User: The target is an archaeal ribosomal protein eL8/eL30/eS12/Gadd45 domain-containing protein.

Target sequence: MAKKKDVGEELKVLRQKVQDGKAIVGKERVLKQLKSGTLSKVFLSSNCPEKVKEDIQYYAQLAKIPVIELEQNNVELGLFCKKNYFISVVGSIGE

Starting nanobody binder, numbered sequentially like the target: EVQLVESGGGLVQAGGSLRLSCVASGITLDDSINAWYRQPPGNERDWVATIFEGRTYYADSVKGRFTVSRDNAKNTLYLQMNSLEPEDTATYYCWDIEEYIWGQGTLVTVSS

Backbone model:
């Protein structure tokens, strides 16, 4: 299905970025990197706070960076990024 | 084709138990993040439990009553549900984050 393929393929790329140490986790770090222009994509958990989502979407739009909103919550995204804490925002560095 | 197929749902009295199964085909579950979600009638889908590399995580509402597990040899995800309550009534869905897919769901109805 089209939506399954699109998000699933993006997550496979993110998994490689996590393994390569090229995933930026956390609102503050992702916002900083959006302003400096080194990110290629941003991922948001389903329970990302609305104000955080609005800030991320604003700067991502200015940087022309896609924002992918997941159906998974911050527990699952944290696990995907191999962290012991919950993560609502993840950015991937370059291609 | 990648598929997740849930089974084991049904009608059960409050205080009872059920075990749900989710059989995967077209993918291998053993290195993925898998979860159970549920959708109560007329409501949005809620997270229930997640398993990754033998570590398990639960929503507060089911902690201590539900257990998620995985049998990698059978490529099957399980949800053991004990001490069921009417509030647990929902369609239960299996989920795989890497393939970003849902199963078709299995209905659990808990009657008082």
């Amino acid at each position: 299905m089209a939506k399954k393929k699109d998000v699933g393929e993006e997550l496979k790329v993110l998994r490689q970025k996590v393994q390569d140490g090229k995933a930026i986790v956390g609102k503050e770090r992702v916002l900083k990197q959006l302003k400096s222009g080194t990110l290629s994509k941003v991922f948001l958990s389903s329970n990302c706070p609305e104000k955080v989502k609005e800030d991320i979407q604003y700067y991502a739009q200015l940087a022309k960076i896609p924002v992918i909103e997941l159906e998974q919550n911050n527990v699952e995204l944290g696990l995907f990024c191999k962290k012991n804490y919950f993560i609502s925002v993840v950015g991937s560095i370059g291609e | 084709e990648v598929q997740l197929v849930e089974s084991g749902g049904g009608l059960v009295q409050a205080g009872g138990s059920l075990r749900l199964s989710c059989v995967a085909s077209g993918i291998t579950l053993d290195d993925s993040i898998n979860a159970w979600y549920r959708q109560p009638p007329g409501n949005e889908r809620d997270w229930v439990a997640t398993i990754f590399e033998g570590r398990t995580y639960y929503a507060d509402s089911v902690k201590g009553r539900f257990t998620v597990s995985r049998d990698n040899a059978k490529n099957t995800l399980y949800l053991q549900m004990n001490s069921l309550e009417p509030e647990d009534t929902a369609t239960y869905y299996c989920w795989d984050i890497e393939e970003y897919i849902w199963g078709q769901g299995t209905l659990v109805t808990v009657s008082s």

Reply: Nothing here is measured in a lab; every structure and outcome is a computer prediction.

User: What is the expected binding outcome of D31L/R55K/Y100D?

Reply: Probably diminished binding, so the starting design remains the baseline. The mutant removes a negative charge from CDR1, swaps one basic side chain for another in CDR2, and replaces an aromatic ring with an acid in CDR3. Neither design has a reliable pose, so contacts cannot explain the drop, and no single edit can be blamed.

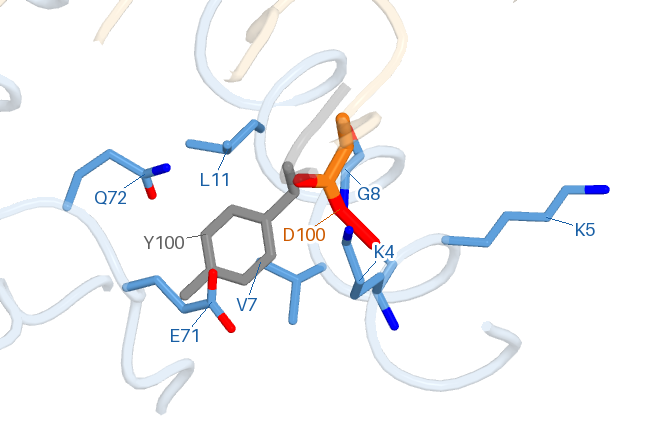
Y100D is shown near target K4, K5, L11, E71 and Q72, with the old side chain gray, the new one orange and target residues blue. Each close-up shows one of several predicted models, with close polar atoms joined by dashes; the text follows the consensus of the predictions, so the two can differ.

User: What does F52G do to the strength of the complex?

Reply: It is predicted to strengthen it, and F52G joins the baseline. The binder now settles into a credible pose, with G52 in CDR2 just grazing target L79. Glycine offers almost no contact itself, so the gain may come from removing an obstructing ring or from letting the loop bend more freely.

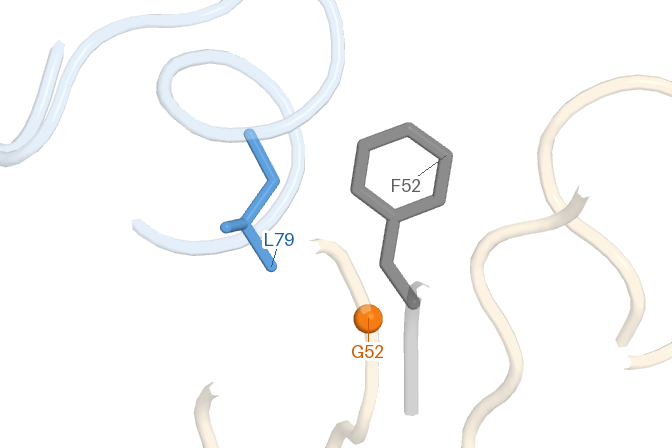
F52G is shown with target L79.

User: Is predicted binding lower or higher after T50G?

Reply: Much lower. T50, in CDR2, hydrogen-bonds to and rests against E76 on a target helix. Glycine can supply neither the hydroxyl nor the packing, and the pose becomes uncertain. This suggests that a hydrogen-bond partner for that acid matters.

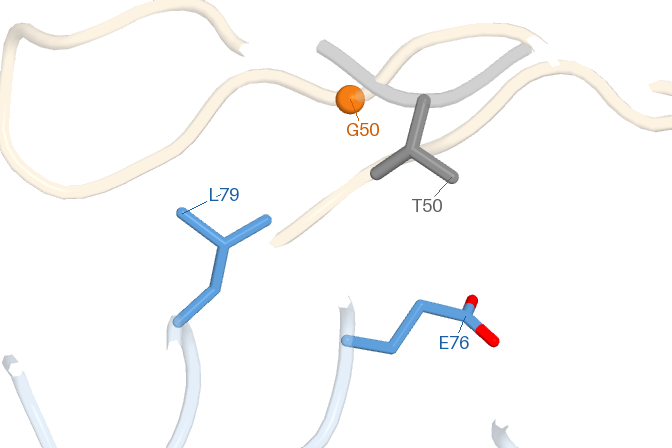
T50G is shown with target E76 and L79.

User: Would T28S make a stronger or a weaker candidate?

Reply: Neither; its predicted binding is about the same. Position 28 in CDR1 makes no consistent target contact as threonine or serine, which fits the loss of a methyl group mattering little. Binder I97 picks up packing on target F80, without evident benefit. The baseline keeps T28.

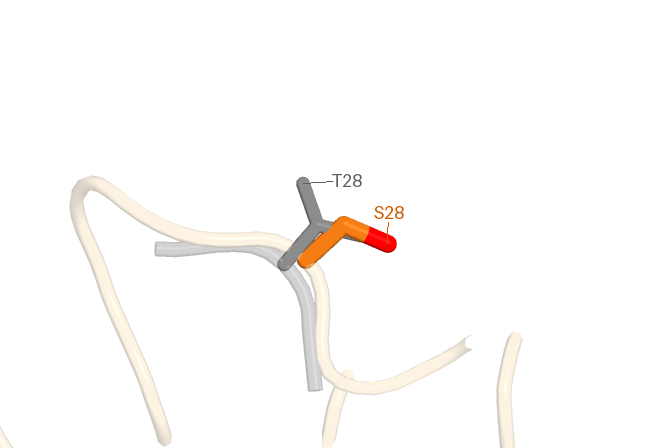
T28S is shown, with no target residue close enough to draw.

User: True or false: relative to the baseline, R55Y would favor binding.

Reply: False; it is predicted to disfavor binding. R55 in CDR2 lies against N84 in a target loop, and with tyrosine there is no dependable pose. A rigid ring may be unable to reproduce the reach and polar tip of arginine.

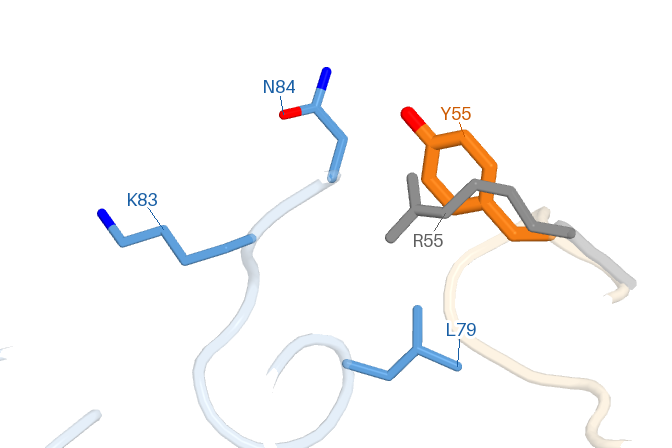
R55Y is shown with target L79, K83 and N84.

User: True or false: D30E/Y100H/I101E would cost the binder some of its binding.

Reply: False; predicted binding is retained at about the same level, and the baseline stands. In CDR3, Y100 spreads over target K4, V7, G8, L11, E71 and Q72, whereas the smaller histidine keeps only G8. Position 30 in CDR1 stays out of steady contact, and position 101, previously clear of the target, now brushes its K4.

Elsewhere, binder T50 gains packing on target V75 and W95 on Q72 and E76, while Y37 loses its packing on E76. The changes may offset one another, but the broad footprint of Y100 seems dispensable here.

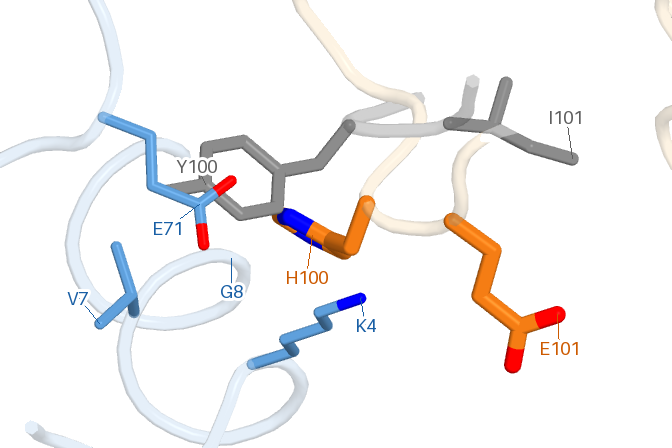
Y100H and I101E are shown with target K4, V7, G8 and E71, the old binder laid onto the new pose.

User: What is the expected binding outcome of T50Y/E53W/W95T?

Reply: Probably diminished binding. Y50 keeps the hydrogen bond to target E76 and extends its packing to V75 and L79. In CDR2, E53 had packed on target L79 and formed a salt bridge with K82; tryptophan lies against F80 and K82 but cannot pair with the charge. In CDR3, T95 loses the light touch W95 had on target E71, Q72 and E76.

The pose shifts, adding hydrogen bonds from the binder's I97 backbone to target Q72 and from Y100 to E76, while binder Y37, R55 and Y100 each lose some packing. The missing salt bridge is a plausible cost, though the edits cannot be separated.

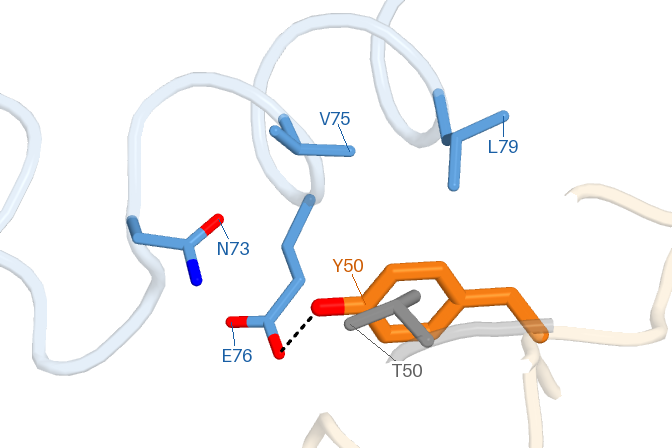
T50Y is shown with target N73, V75, E76 and L79.

User: What does G52I/E53D/Y100H do to the strength of the complex?

Reply: It is predicted to weaken it greatly, leaving no convincing pose. Isoleucine puts bulk back beside target L79, aspartate shortens the acid that reaches target K82, and histidine shrinks the ring at 100. Y100H was tolerated in another combination, which casts suspicion on the CDR2 edits without isolating either.

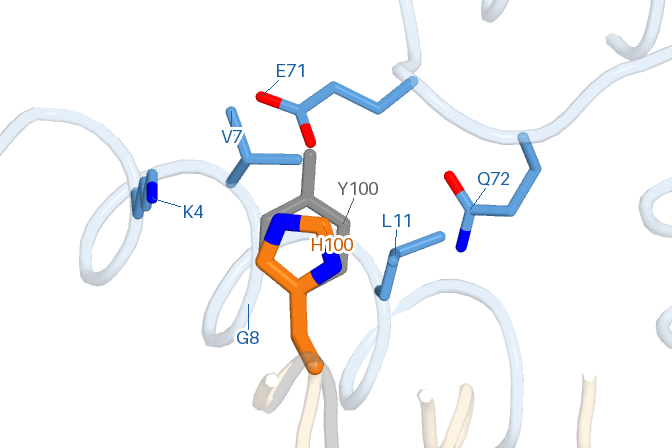
Y100H is shown with target K4, V7, G8, L11, E71 and Q72, the mutant laid onto the earlier design's pose.

User: Is predicted binding lower or higher after R55K alone?

Reply: Lower. Lysine keeps the positive charge but loses arginine's contact with target N84, and new packing of binder W95 on target Q72 does not make up for it. With tyrosine also worse, the position seems to favor arginine's length and flat guanidinium group, beyond charge alone.

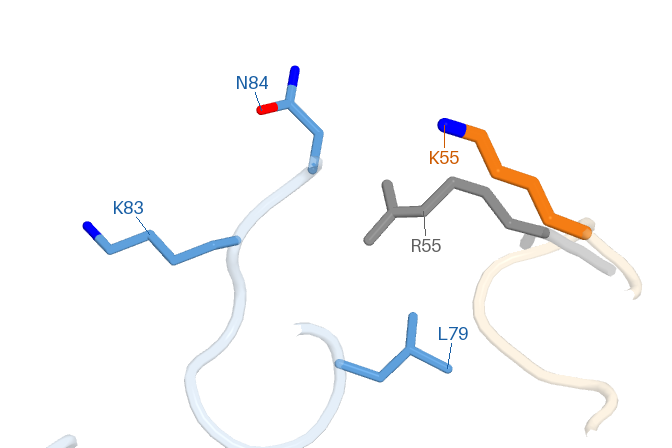
R55K is shown with target L79, K83 and N84.

User: Would I97H make a stronger or a weaker candidate?

Reply: Weaker, by prediction. I97 in CDR3 nestles against target Q72 and E76, and histidine leaves the pose unresolved. Although those target residues are polar, their side chains have carbon stems, which may suit a branched hydrophobic partner better than a flat, polar ring.

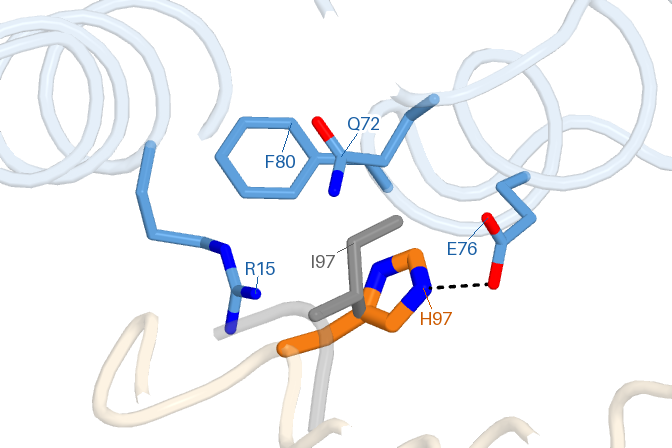
I97H is shown with target R15, Q72, E76 and F80.

User: True or false: relative to the baseline, Y57L would favor binding.

Reply: False; it is predicted to disfavor binding strongly. Y57 in CDR2 covers a hydrophobic patch formed by the target's helical V75 and L79 and its loop residue F86. With leucine, no reliable pose remains. Being hydrophobic is apparently not enough; the patch probably needs the breadth of an aromatic ring.

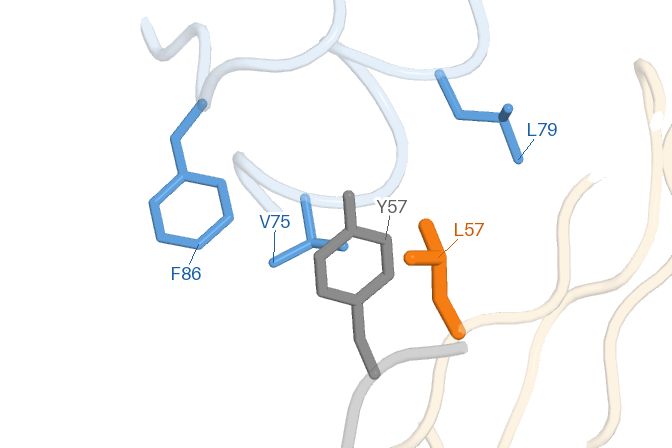
Y57L is shown with target V75, L79 and F86.

User: True or false: I33P would cost the binder some of its binding.

Reply: True, a large loss is predicted. I33 in CDR1 packs against target L79, and the proline mutant has no settled pose. Proline has less reach, lacks a backbone NH and restricts the chain, so it could spoil both the contact and the loop's shape.

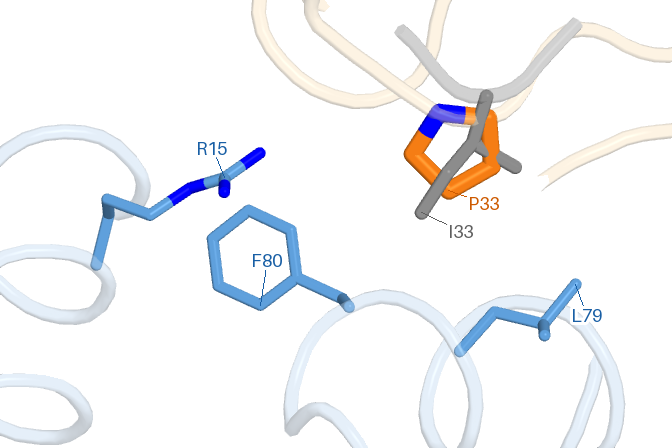
I33P is shown with target R15, L79 and F80.

User: What is the expected binding outcome of A35Y?

Reply: Probably much diminished binding. A35, at the end of CDR1, only skims target E76, and with tyrosine the pose is no longer trustworthy. A light contact need not mean spare room: the ring may crowd the place where E76 meets binder T50 and Y37.

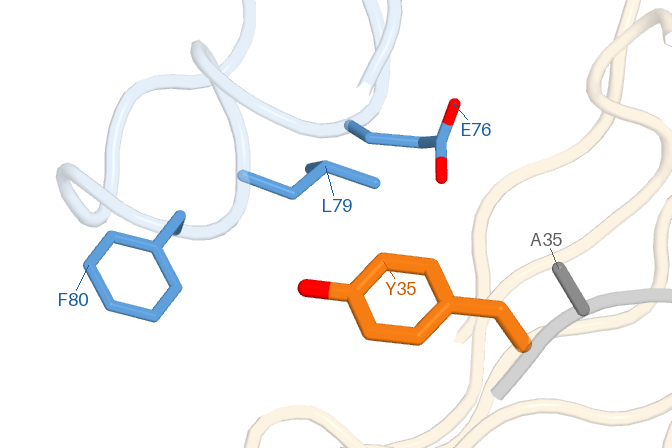
A35Y is shown with target E76, L79 and F80.

User: What does G52D do to the strength of the complex?

Reply: It is predicted to weaken it sharply, and the pose becomes uncertain. Aspartate puts a charge where glycine sits close to the hydrophobic target L79. But phenylalanine is also worse than glycine, and isoleucine appears in a much weaker combination, so the common explanation may be a need for space or backbone freedom.

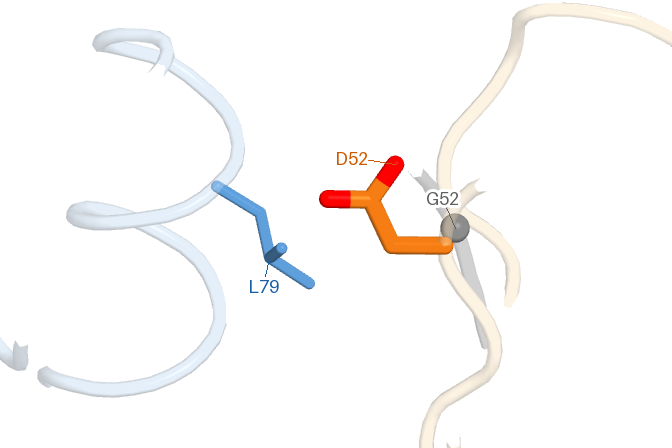
G52D is shown with target L79, the mutant laid onto the earlier design's pose.

User: Is predicted binding lower or higher after N34L/T56I/Y100H?

Reply: Much higher, and all three edits join F52G in the baseline. H100 trades tyrosine's broad packing for hydrogen bonds to the backbone of target K4 and G8, while still resting on G8. Elsewhere, binder R55 gains packing on target L79, W95 packs on Q72, and the I97 backbone hydrogen-bonds to Q72.

Positions 34 in CDR1 and 56 in CDR2 have no steady target contact before or after, so any effect is presumably indirect, perhaps through steadier loops. Y100H has also appeared in a neutral mutant and a much weaker one, and the credit belongs to the combination.

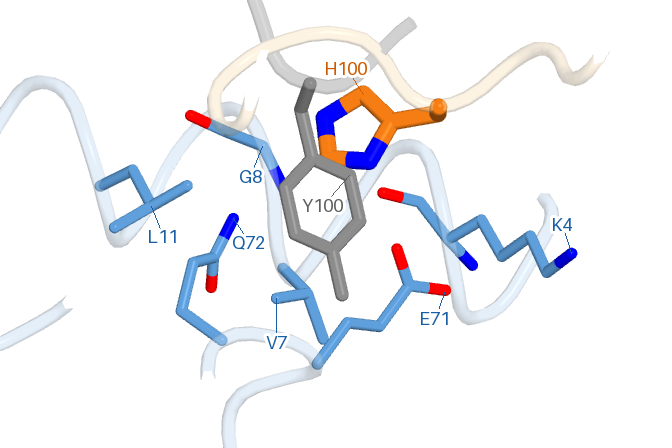
Y100H is shown with target K4, V7, G8, L11, E71 and Q72.

User: Would I101E make a stronger or a weaker candidate?

Reply: Stronger, by prediction, and it enters the baseline. Neither side chain at this CDR3 position holds a steady target contact. Binder I33 gains packing on target F80, while H100 loses its packing on G8. The contacts do not clearly explain the gain, though the acid might be attracted at a distance to the target's lysine-rich N-terminus.

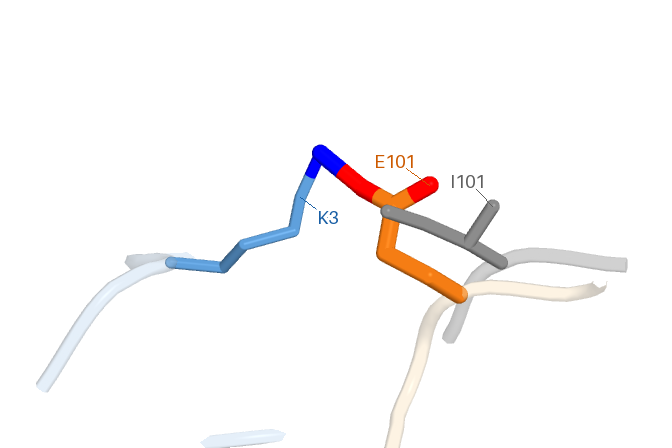
I101E is shown with target K3.

User: True or false: relative to this baseline, I33P would favor binding.

Reply: False; it is again predicted to disfavor binding strongly. This time a pose survives. I33 reaches both target L79 and F80, but proline keeps only L79. Binder R55 also loses its packing on target L79 and N84, and I97 its packing on Q72, although H100 regains G8. The damage appears to spread beyond CDR1, consistent with I33 helping to seat the binder on the helix.

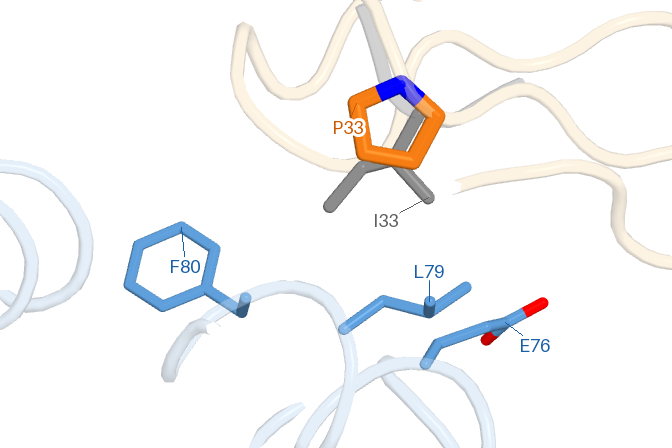
I33P is shown with target E76, L79 and F80.

User: Which design is best overall?

Reply: The one carrying N34L/F52G/T56I/Y100H/I101E. Its predicted binding is far better than the starting design's, and its interface is modelled with confidence.

Its sequence is: EVQLVESGGGLVQAGGSLRLSCVASGITLDDSILAWYRQPPGNERDWVATIGEGRIYYADSVKGRFTVSRDNAKNTLYLQMNSLEPEDTATYYCWDIEEHEWGQGTLVTVSS

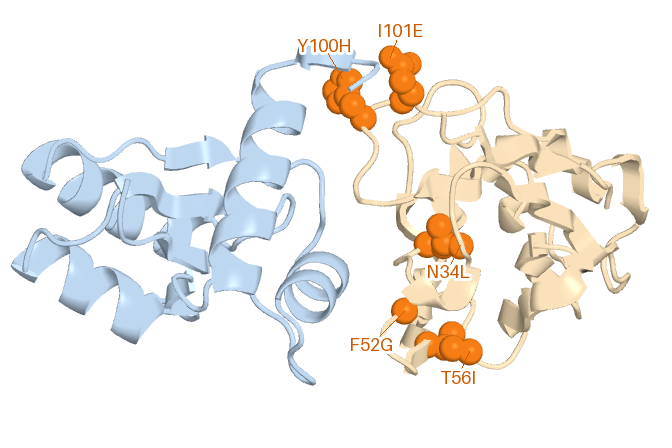
The whole final complex is shown, target pale blue and binder pale orange, with side chains that differ from the start as orange spheres.

User: What does this target want from a binder?

Reply: The predictions favor hydrophobic cover for the target's V75, L79, F80 and F86. That comes from an aromatic Y57 and branched I33 and I97, with framework W47 on V75. The target's E76, on the same helix, takes hydrogen bonds from binder T50 and framework Y37.

Around this core, they favor long charged side chains: binder E53 pairs with target K82, E98 pairs with R15 and packs on L11 and F80, and R55 lies along L79 and N84. Target Q72 meets binder W95 and the I97 backbone, while H100, in the final model, packs on target K5 and hydrogen-bonds to E71. W47, Y37 and E98 are never edited, so their roles rest on contacts alone. Away from direct contact, the predictions favor E101, and L34 and I56 in combination with H100.

They favor keeping glycine at binder position 52 and a small residue at 35, and avoiding proline at 33, glycine at 50, lysine or tyrosine at 55, leucine at 57 and histidine at 97.